Antibody mutations against an EthD domain-containing protein

A methionine on a helix, flanked by charged residues, marked this site on the EthD domain-containing protein of Sphingopyxis macrogoltabida. The binder was an antibody Fv, numbered sequentially along each chain. All structures and outcomes here were computed, and none was measured at the bench.

Target: MPNERGTVVIVSKLIVLSNPVEGKEDEFNKWYDQQHVPDIMRVPGVVGAQRFRGGAGTKSGVGSFRYLAIFDIESPEPGLVVDEIMRRSGTDEMPRSDAISSTRFAMLYEPIGNRLEKA

Starting Fv: VH: EVQLQQSGAELVRPGSSVKISCKGSGYDFTYAYINWVKQRPGQGLEWIGQILSLYDIINYNGKFKGKATLTADKSSSTAYMQLSSLTSEDSAVYFCASTRYSFSTIESFWGQGTSVTVSS VL: DIVLTQSPASLTVSLGQRATISCRASESVSDYGFTFLHWYQQKPGQPPKLLIYRASNLASGIPARFSGSGSRTDFTLTINPVEADDVATYYCQQDLGRPLTFGGGTKLEIK

Predicted structure:
Amino acid sequence: MPNERGTVVIVSKLIVLSNPVEGKEDEFNKWYDQQHVPDIMRVPGVVGAQRFRGGAGTKSGVGSFRYLAIFDIESPEPGLVVDEIMRRSGTDEMPRSDAISSTRFAMLYEPIGNRLEKA
Amino acid sequence: EVQLQQSGAELVRPGSSVKISCKGSGYDFTYAYINWVKQRPGQGLEWIGQILSLYDIINYNGKFKGKATLTADKSSSTAYMQLSSLTSEDSAVYFCASTRYSFSTIESFWGQGTSVTVSS
Amino acid sequence: DIVLTQSPASLTVSLGQRATISCRASESVSDYGFTFLHWYQQKPGQPPKLLIYRASNLASGIPARFSGSGSRTDFTLTINPVEADDVATYYCQQDLGRPLTFGGGTKLEIK
């Protein structure tokens, strides 16, 4: 919820789906782990990151993505954080690898309920 | 209500400097980029640079490095742009602008513009 | 720098007709399914006003007769029907790459 000065600290998730270029999966993962994630973690407002690989036999109806990264964003304006990530991508601050495919997608989500945990 | 209020028109001599202010109200100005845009008479819009004061981030269009200097005063919610070594090519209207990101929408706010006239 | 080329430079239409303005980017302003192309309206003596954000989203308070479409490098602003209040200059603007850049503008006039 915004305050009257227009700032709310929001804990949001940036969901990033991506693919390696065919034949460059090892290079993709090395760059992602050693270069890309650290570069994104340096963006103000990014407070966490975790990578995931799609399970064997997993298939989606819309685009096929072998890799997921989830970035935690703690910012009163999480869209600003996303825009900054996108602007840094491919610059000296955040070099892009030739091993990442142009078939890639991201979406920003905010929480709408409490996190539930089993006691 | 978000407002950006700019300082008044300037008539200045070549070779001098001018400092334009942009005061924000109705929001926490430190969480947003303040962008500066130049518009010469009858011409288009040209981005000069931006400042995000919460994290002390400043980015310039390379064309304006050395010409423009961006600063901000958090306590007064005011951004400043100083233009140095003025020439007739600096005669323009200068806007400050800010973007607010709510989850579901993007809002854009512009100051009223500050006219700078460089003449001998 | 990402160059935005608008066409036409000026456009004259009759009241009630459709106006179509094109913006072409020198490189993609879309990535990860986001599009960083926006449309502004500017009337003489006024600051620009946001019409469309992220290619196709209508800004708050803007009439539904304005619409935007396109992705990557080719974008269109459509005004349908054109009304007298629409006499202005229209700019596309990208904020994916630094420097942020604007198109050269399209001046809309009513016949």

In the starting model, the light chain gathered around the target's Met86 and its charged neighbours, while the heavy chain covered Leu80 and nearby loops. Each round mutated the best design so far, called the template, and was compared with it.

Round 1 changed heavy-chain Tyr31 to Phe and light-chain Arg98 to Tyr, and predicted affinity was lower. In CDR-H1, Phe31 kept the contact with the target's Pro76 but lost Thr7. In CDR-L3, Tyr98 replaced a salt bridge to the target's Glu84 with a hydrogen bond. Either loss could have mattered, and the template stayed unchanged.

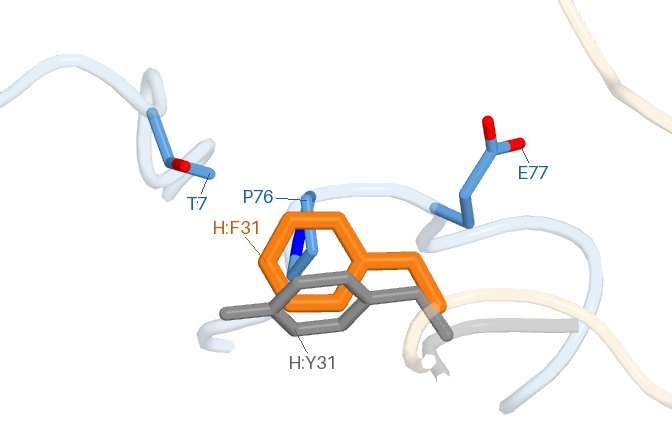
Heavy-chain Tyr31 to Phe near Thr7, Pro76 and Glu77, with the old side chain gray, the new one orange and target residues blue. The close-ups each come from a single predicted structure, whose polar contacts are dashed; only those that persist from model to model count as bonds in the text.

Round 2 took light-chain Asp31 to Met and Tyr32 to Glu in CDR-L1. The modelled interaction became much weaker. Asp31 had paired with the target's Arg104, while Tyr32 lay against Val16, Met86, Arg104, Phe105 and Ala106 and made a backbone hydrogen bond to Ala106. The variant could not be placed reliably, perhaps because it gave up both a charge pair and a ring suited to that largely nonpolar patch.

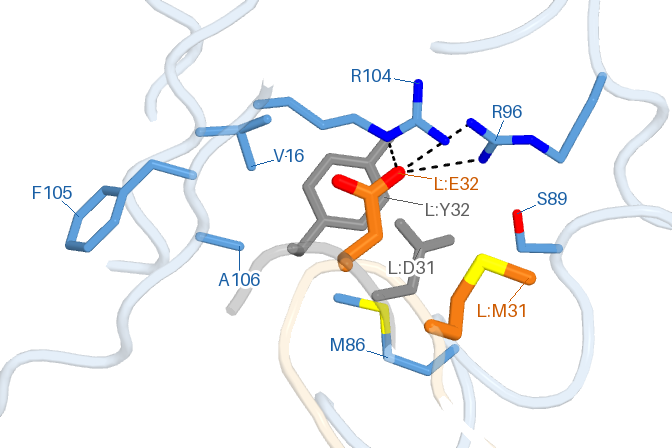
Light-chain Asp31 to Met and Tyr32 to Glu by the target's Met86, Arg104 and Ala106.

With heavy-chain Ile57 to Leu and light-chain Phe34 to Leu, round 3 gave higher predicted affinity. Leu57 in CDR-H2 settled against the target's Pro44, which isoleucine had only grazed. Leu34 in CDR-L1, however, made lighter contact with Val82, Met86 and Ala106 than the larger ring had. The gain could not be assigned to either mutation, and both entered the template.

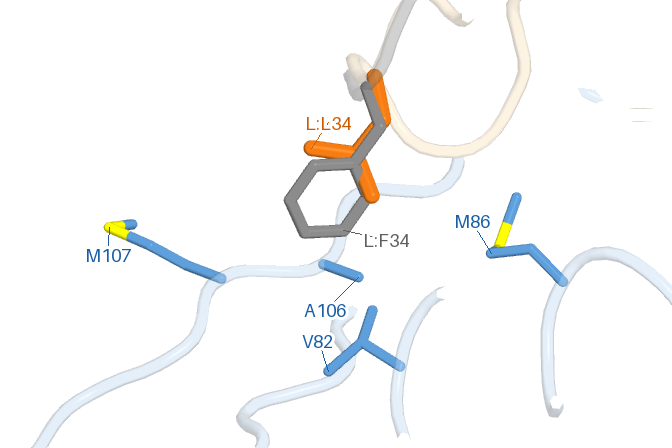
Light-chain Phe34 to Leu beside the target's Val82, Met86 and Ala106.

Light-chain Asp95 to Ser, in round 4, weakened the modelled interaction. This CDR-L3 position kept its backbone hydrogen bond to the target's Arg87 but lost the salt bridge. That bridge apparently outweighed any repulsion from the target's nearby Asp83, and aspartate stayed.

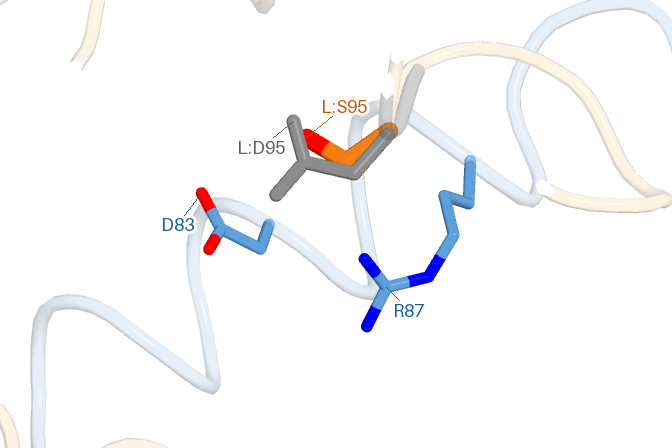
Light-chain Asp95 to Ser near the target's Asp83 and Arg87.

Round 5 combined heavy-chain Tyr31 to Thr with light-chain Asp31 to Tyr, and predicted affinity fell sharply. The tyrosine had touched the target's Thr7 and Pro76 and hydrogen-bonded to Asn3, and the aspartate had contacted Met86 and paired with Arg104. No dependable binding arrangement emerged, so the costs of the lost ring and lost charge could not be separated.

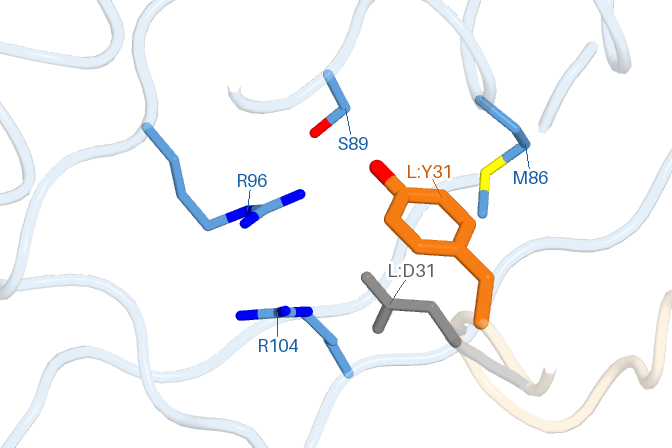
Light-chain Asp31 to Tyr, overlaid on the template's pose, near the target's Arg96 and Arg104.

In round 6, heavy-chain Tyr33 to Phe left the modelled interaction far weaker. The CDR-H1 ring still rested on the target's Leu80, but the hydrogen bond to Glu84 was gone. Only a hydroxyl had been removed, which suggested that this carboxylate strongly favored a donor at the interface.

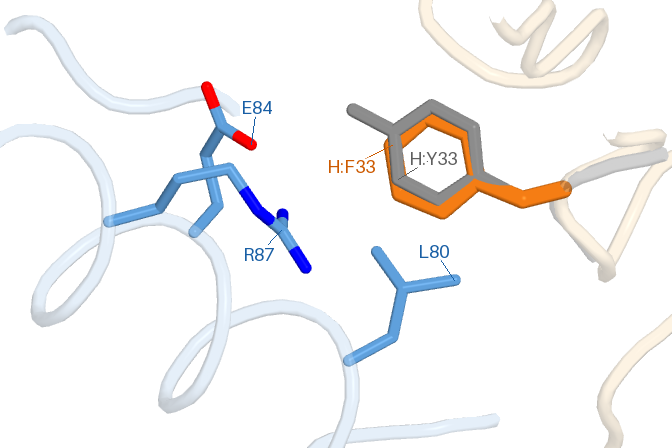
Heavy-chain Tyr33 to Phe with the target's Leu80, Glu84 and Arg87.

Round 7 changed heavy-chain Phe103 to His and Ser104 to Tyr in CDR-H3, and the modelled interaction got stronger. Phe103 had lain against the target's Leu108, Tyr109 and Glu110, whereas His103 hydrogen-bonded to Glu110. Position 104 had no consistent target contact in either form, and heavy-chain Arg100 lost its salt bridge to the target's Glu77. A polar ring may have suited the glutamate better, though Tyr104 could have acted indirectly. Both were carried forward.

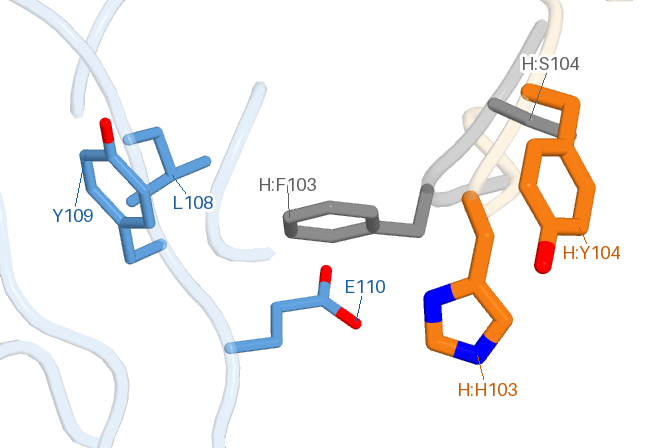
Heavy-chain Phe103 to His and Ser104 to Tyr near the target's Leu108, Tyr109 and Glu110.

Light-chain Tyr32 to Arg and Gly33 to Pro came in round 8, with much lower predicted affinity. The model found no convincing placement for this variant. Arginine put a positive charge where tyrosine had lain against the target's Arg104. Proline may also have distorted the loop, where glycine had just brushed the target's Arg104 and Phe105.

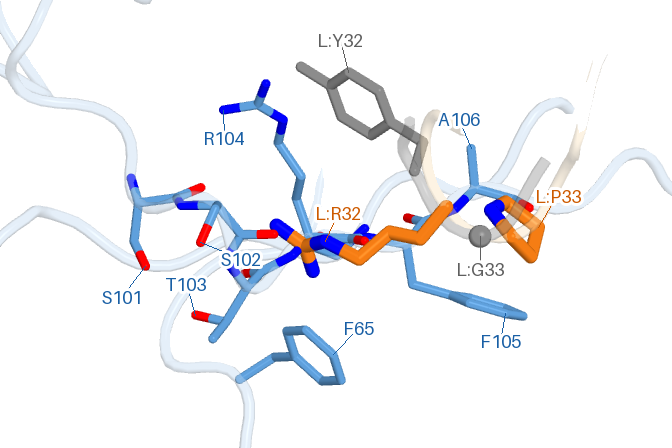
Light-chain Tyr32 to Arg and Gly33 to Pro, overlaid on the template's pose, by the target's Arg104, Phe105 and Ala106.

Round 9 paired heavy-chain Tyr55 to Phe with light-chain Leu96 to Gln. Predicted affinity dropped. Phe55 in CDR-H2 still met the target's Pro44, while Gln96 in CDR-L3 traded packing against Met86 for a hydrogen bond to its backbone. Methionine may have preferred a nonpolar neighbour, but the missing tyrosine hydroxyl could also have counted.

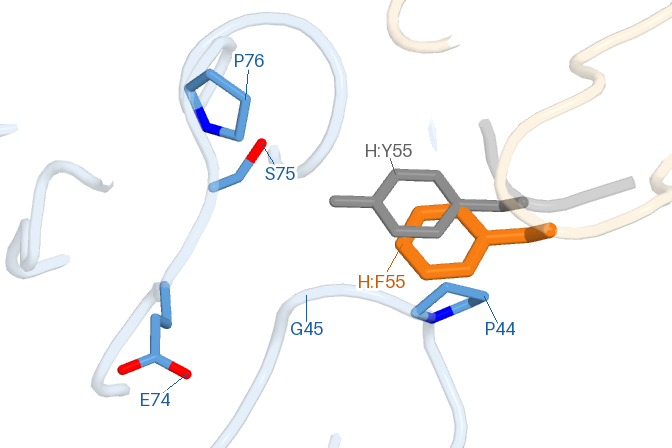
Heavy-chain Tyr55 to Phe near the target's Pro44, Gly45 and Ser75.

Heavy-chain Leu57 to Ile and light-chain Arg98 to Tyr made the modelled interaction much weaker in round 10. Ile57 still reached the target's Pro44. Tyr98 packed against Glu84 and Arg87 and hydrogen-bonded to Glu84, but the salt bridge was lost, as in round 1. Elsewhere, light-chain Leu34 slipped off Met86 and light-chain Leu100 gained contact with Arg87. The two rounds suggested that arginine's charge was useful despite the nearby Arg87, although neither isolated it.

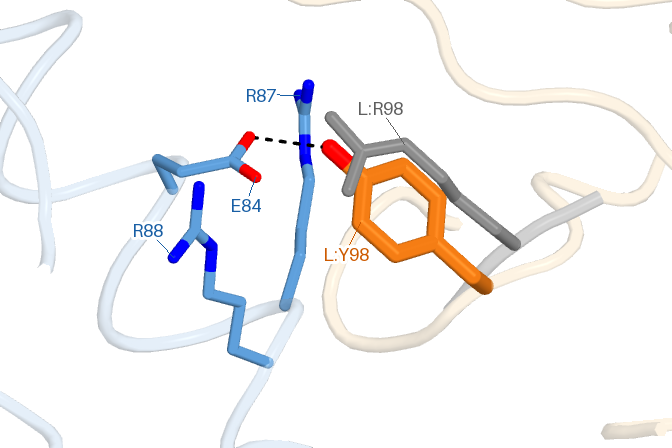
Light-chain Arg98 to Tyr among the target's Glu84, Arg87 and Arg88.

Round 11 changed light-chain Leu100 to Phe, and predicted affinity rose. In the template this CDR-L3 leucine had scarcely reached the target's Arg87, whereas phenylalanine packed against it, plausibly because an aromatic face suits arginine's flat, charged group. Heavy-chain Tyr101 lost a backbone hydrogen bond to the target's Glu77, and light-chain Asp95 no longer sat close to the like-charged Asp83. Phe100 joined the template.

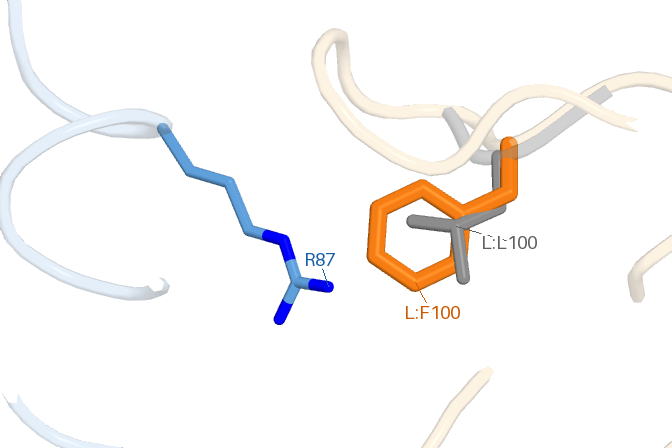
Light-chain Leu100 to Phe beside the target's Arg87.

For light-chain Arg54 to Lys in round 12, predicted affinity was essentially unchanged. The CDR-L2 arginine had formed a salt bridge with the target's Asp83, which lysine hardly touched. Heavy-chain Tyr101 gained packing against Asp83 and may have compensated. The template kept arginine.

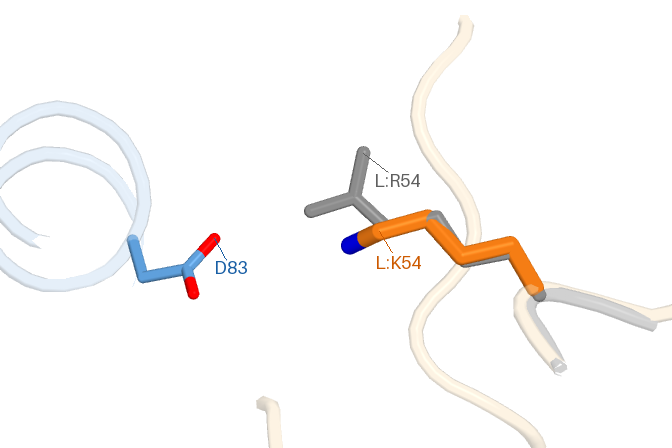
Light-chain Arg54 to Lys near the target's Asp83.

Round 13 introduced light-chain Gly33 to Tyr and Phe100 to Gln, and the modelled interaction weakened greatly. The variant's position on the target was uncertain. Glutamine removed the ring that had lain on the target's Arg87, and tyrosine may have crowded the loop beside Arg104 and Phe105.

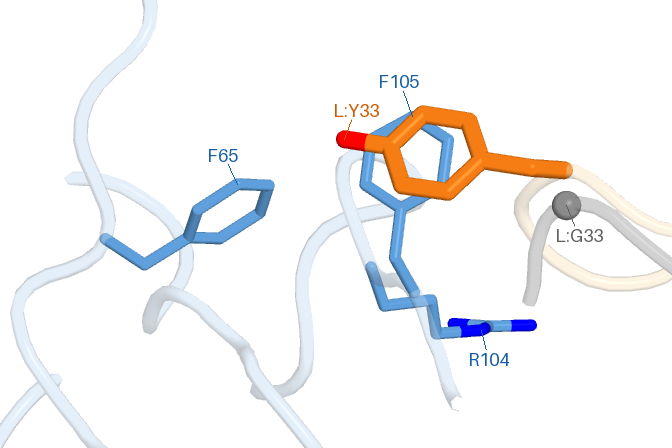
Light-chain Gly33 to Tyr, overlaid on the template's pose, near the target's Phe65, Arg104 and Phe105.

Heavy-chain Tyr101 to Phe and light-chain Asp31 to Glu lowered predicted affinity in round 14. Phe101 in CDR-H3 stayed on the target's Gly79 and Leu80 but lost the hydrogen bond to Asp83. Glu31 preserved salt bridges to the target's Arg96 and Arg104 and added contacts with Met86 and Ser89. Heavy-chain Tyr33 and light-chain Phe36 also gained packing. The lost hydroxyl was therefore the likelier cause, though it was not tested alone.

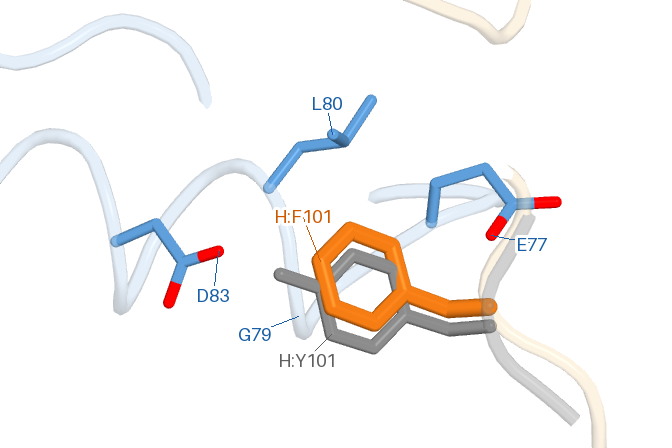
Heavy-chain Tyr101 to Phe with the target's Gly79, Leu80 and Asp83.

In round 15, heavy-chain Leu52 to Ile and light-chain Gly33 to Tyr gave far lower predicted affinity. Leu52 in CDR-H2 had rested on the target's Leu80, and the variant yielded no trustworthy model of the complex. Isoleucine's branching may have fitted poorly, but every variant replacing Gly33 had fared this way, hinting that the loop needed glycine's small size or flexibility.

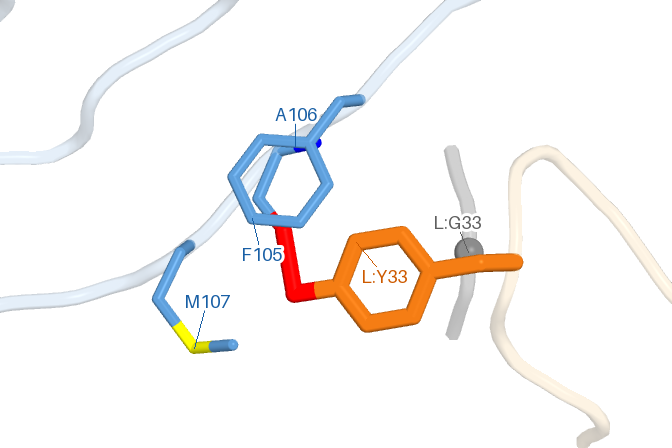
Light-chain Gly33 to Tyr near the target's Phe105, Ala106 and Met107.

Round 16 changed heavy-chain Thr30 to Asp and Leu52 to Tyr, and the modelled interaction stayed about as strong. Position 30 in CDR-H1 made no lasting target contact either way, and Tyr52 covered the target's Leu80 as leucine had. Heavy-chain Tyr33 gained packing on Leu80 and a hydrogen bond to Arg87, and heavy-chain Tyr101 regained its backbone bond to Glu77. Why these additions brought no gain was unclear, and neither mutation was kept.

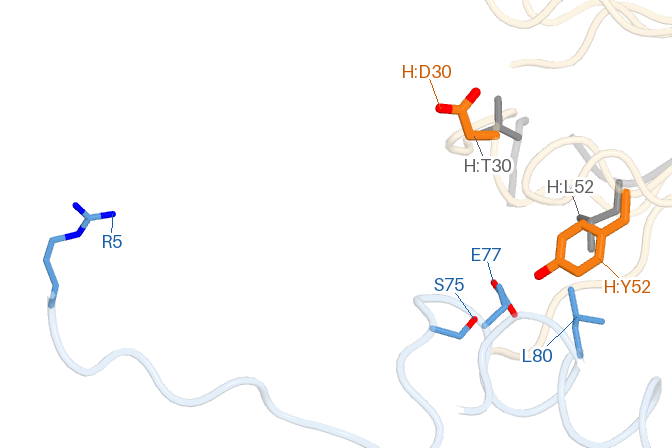
Heavy-chain Thr30 to Asp and Leu52 to Tyr near the target's Arg5, Glu77 and Leu80.

The best design was the template from round 11, carrying heavy-chain Leu57, His103 and Tyr104 and light-chain Leu34 and Phe100. Its interface was modelled with confidence, and its predicted affinity was much higher than at the start.

Final Fv: VH: EVQLQQSGAELVRPGSSVKISCKGSGYDFTYAYINWVKQRPGQGLEWIGQILSLYDLINYNGKFKGKATLTADKSSSTAYMQLSSLTSEDSAVYFCASTRYSHYTIESFWGQGTSVTVSS VL: DIVLTQSPASLTVSLGQRATISCRASESVSDYGLTFLHWYQQKPGQPPKLLIYRASNLASGIPARFSGSGSRTDFTLTINPVEADDVATYYCQQDLGRPFTFGGGTKLEIK

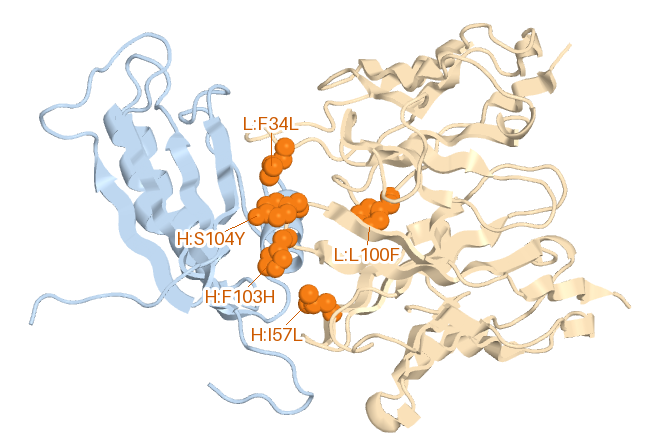
The final complex, with the target pale blue, the binder pale orange and side chains differing from the start as orange spheres.

The predictions favored nonpolar cover for the target's Met86, supplied by light-chain Tyr32, Leu34, Phe36 and Leu96, and for its Leu80, supplied by heavy-chain Leu52 and Tyr101. The target's carboxylates favored donors: heavy-chain Tyr33 and light-chain Arg98 for Glu84, heavy-chain Tyr101 for Asp83, and possibly heavy-chain His103 for Glu110. Its Arg87 favored both an acid at light-chain 95 and an aromatic ring at light-chain 100, while its Arg96 and Arg104 paired with an acid at light-chain 31.

The clearest things to avoid, by these predictions, were removing the hydroxyl of heavy-chain Tyr33 or the charge of light-chain Asp95. Evidence from paired mutations also argued against neutralizing light-chain Asp31, replacing light-chain Tyr32 with a charged residue, or giving up light-chain Gly33.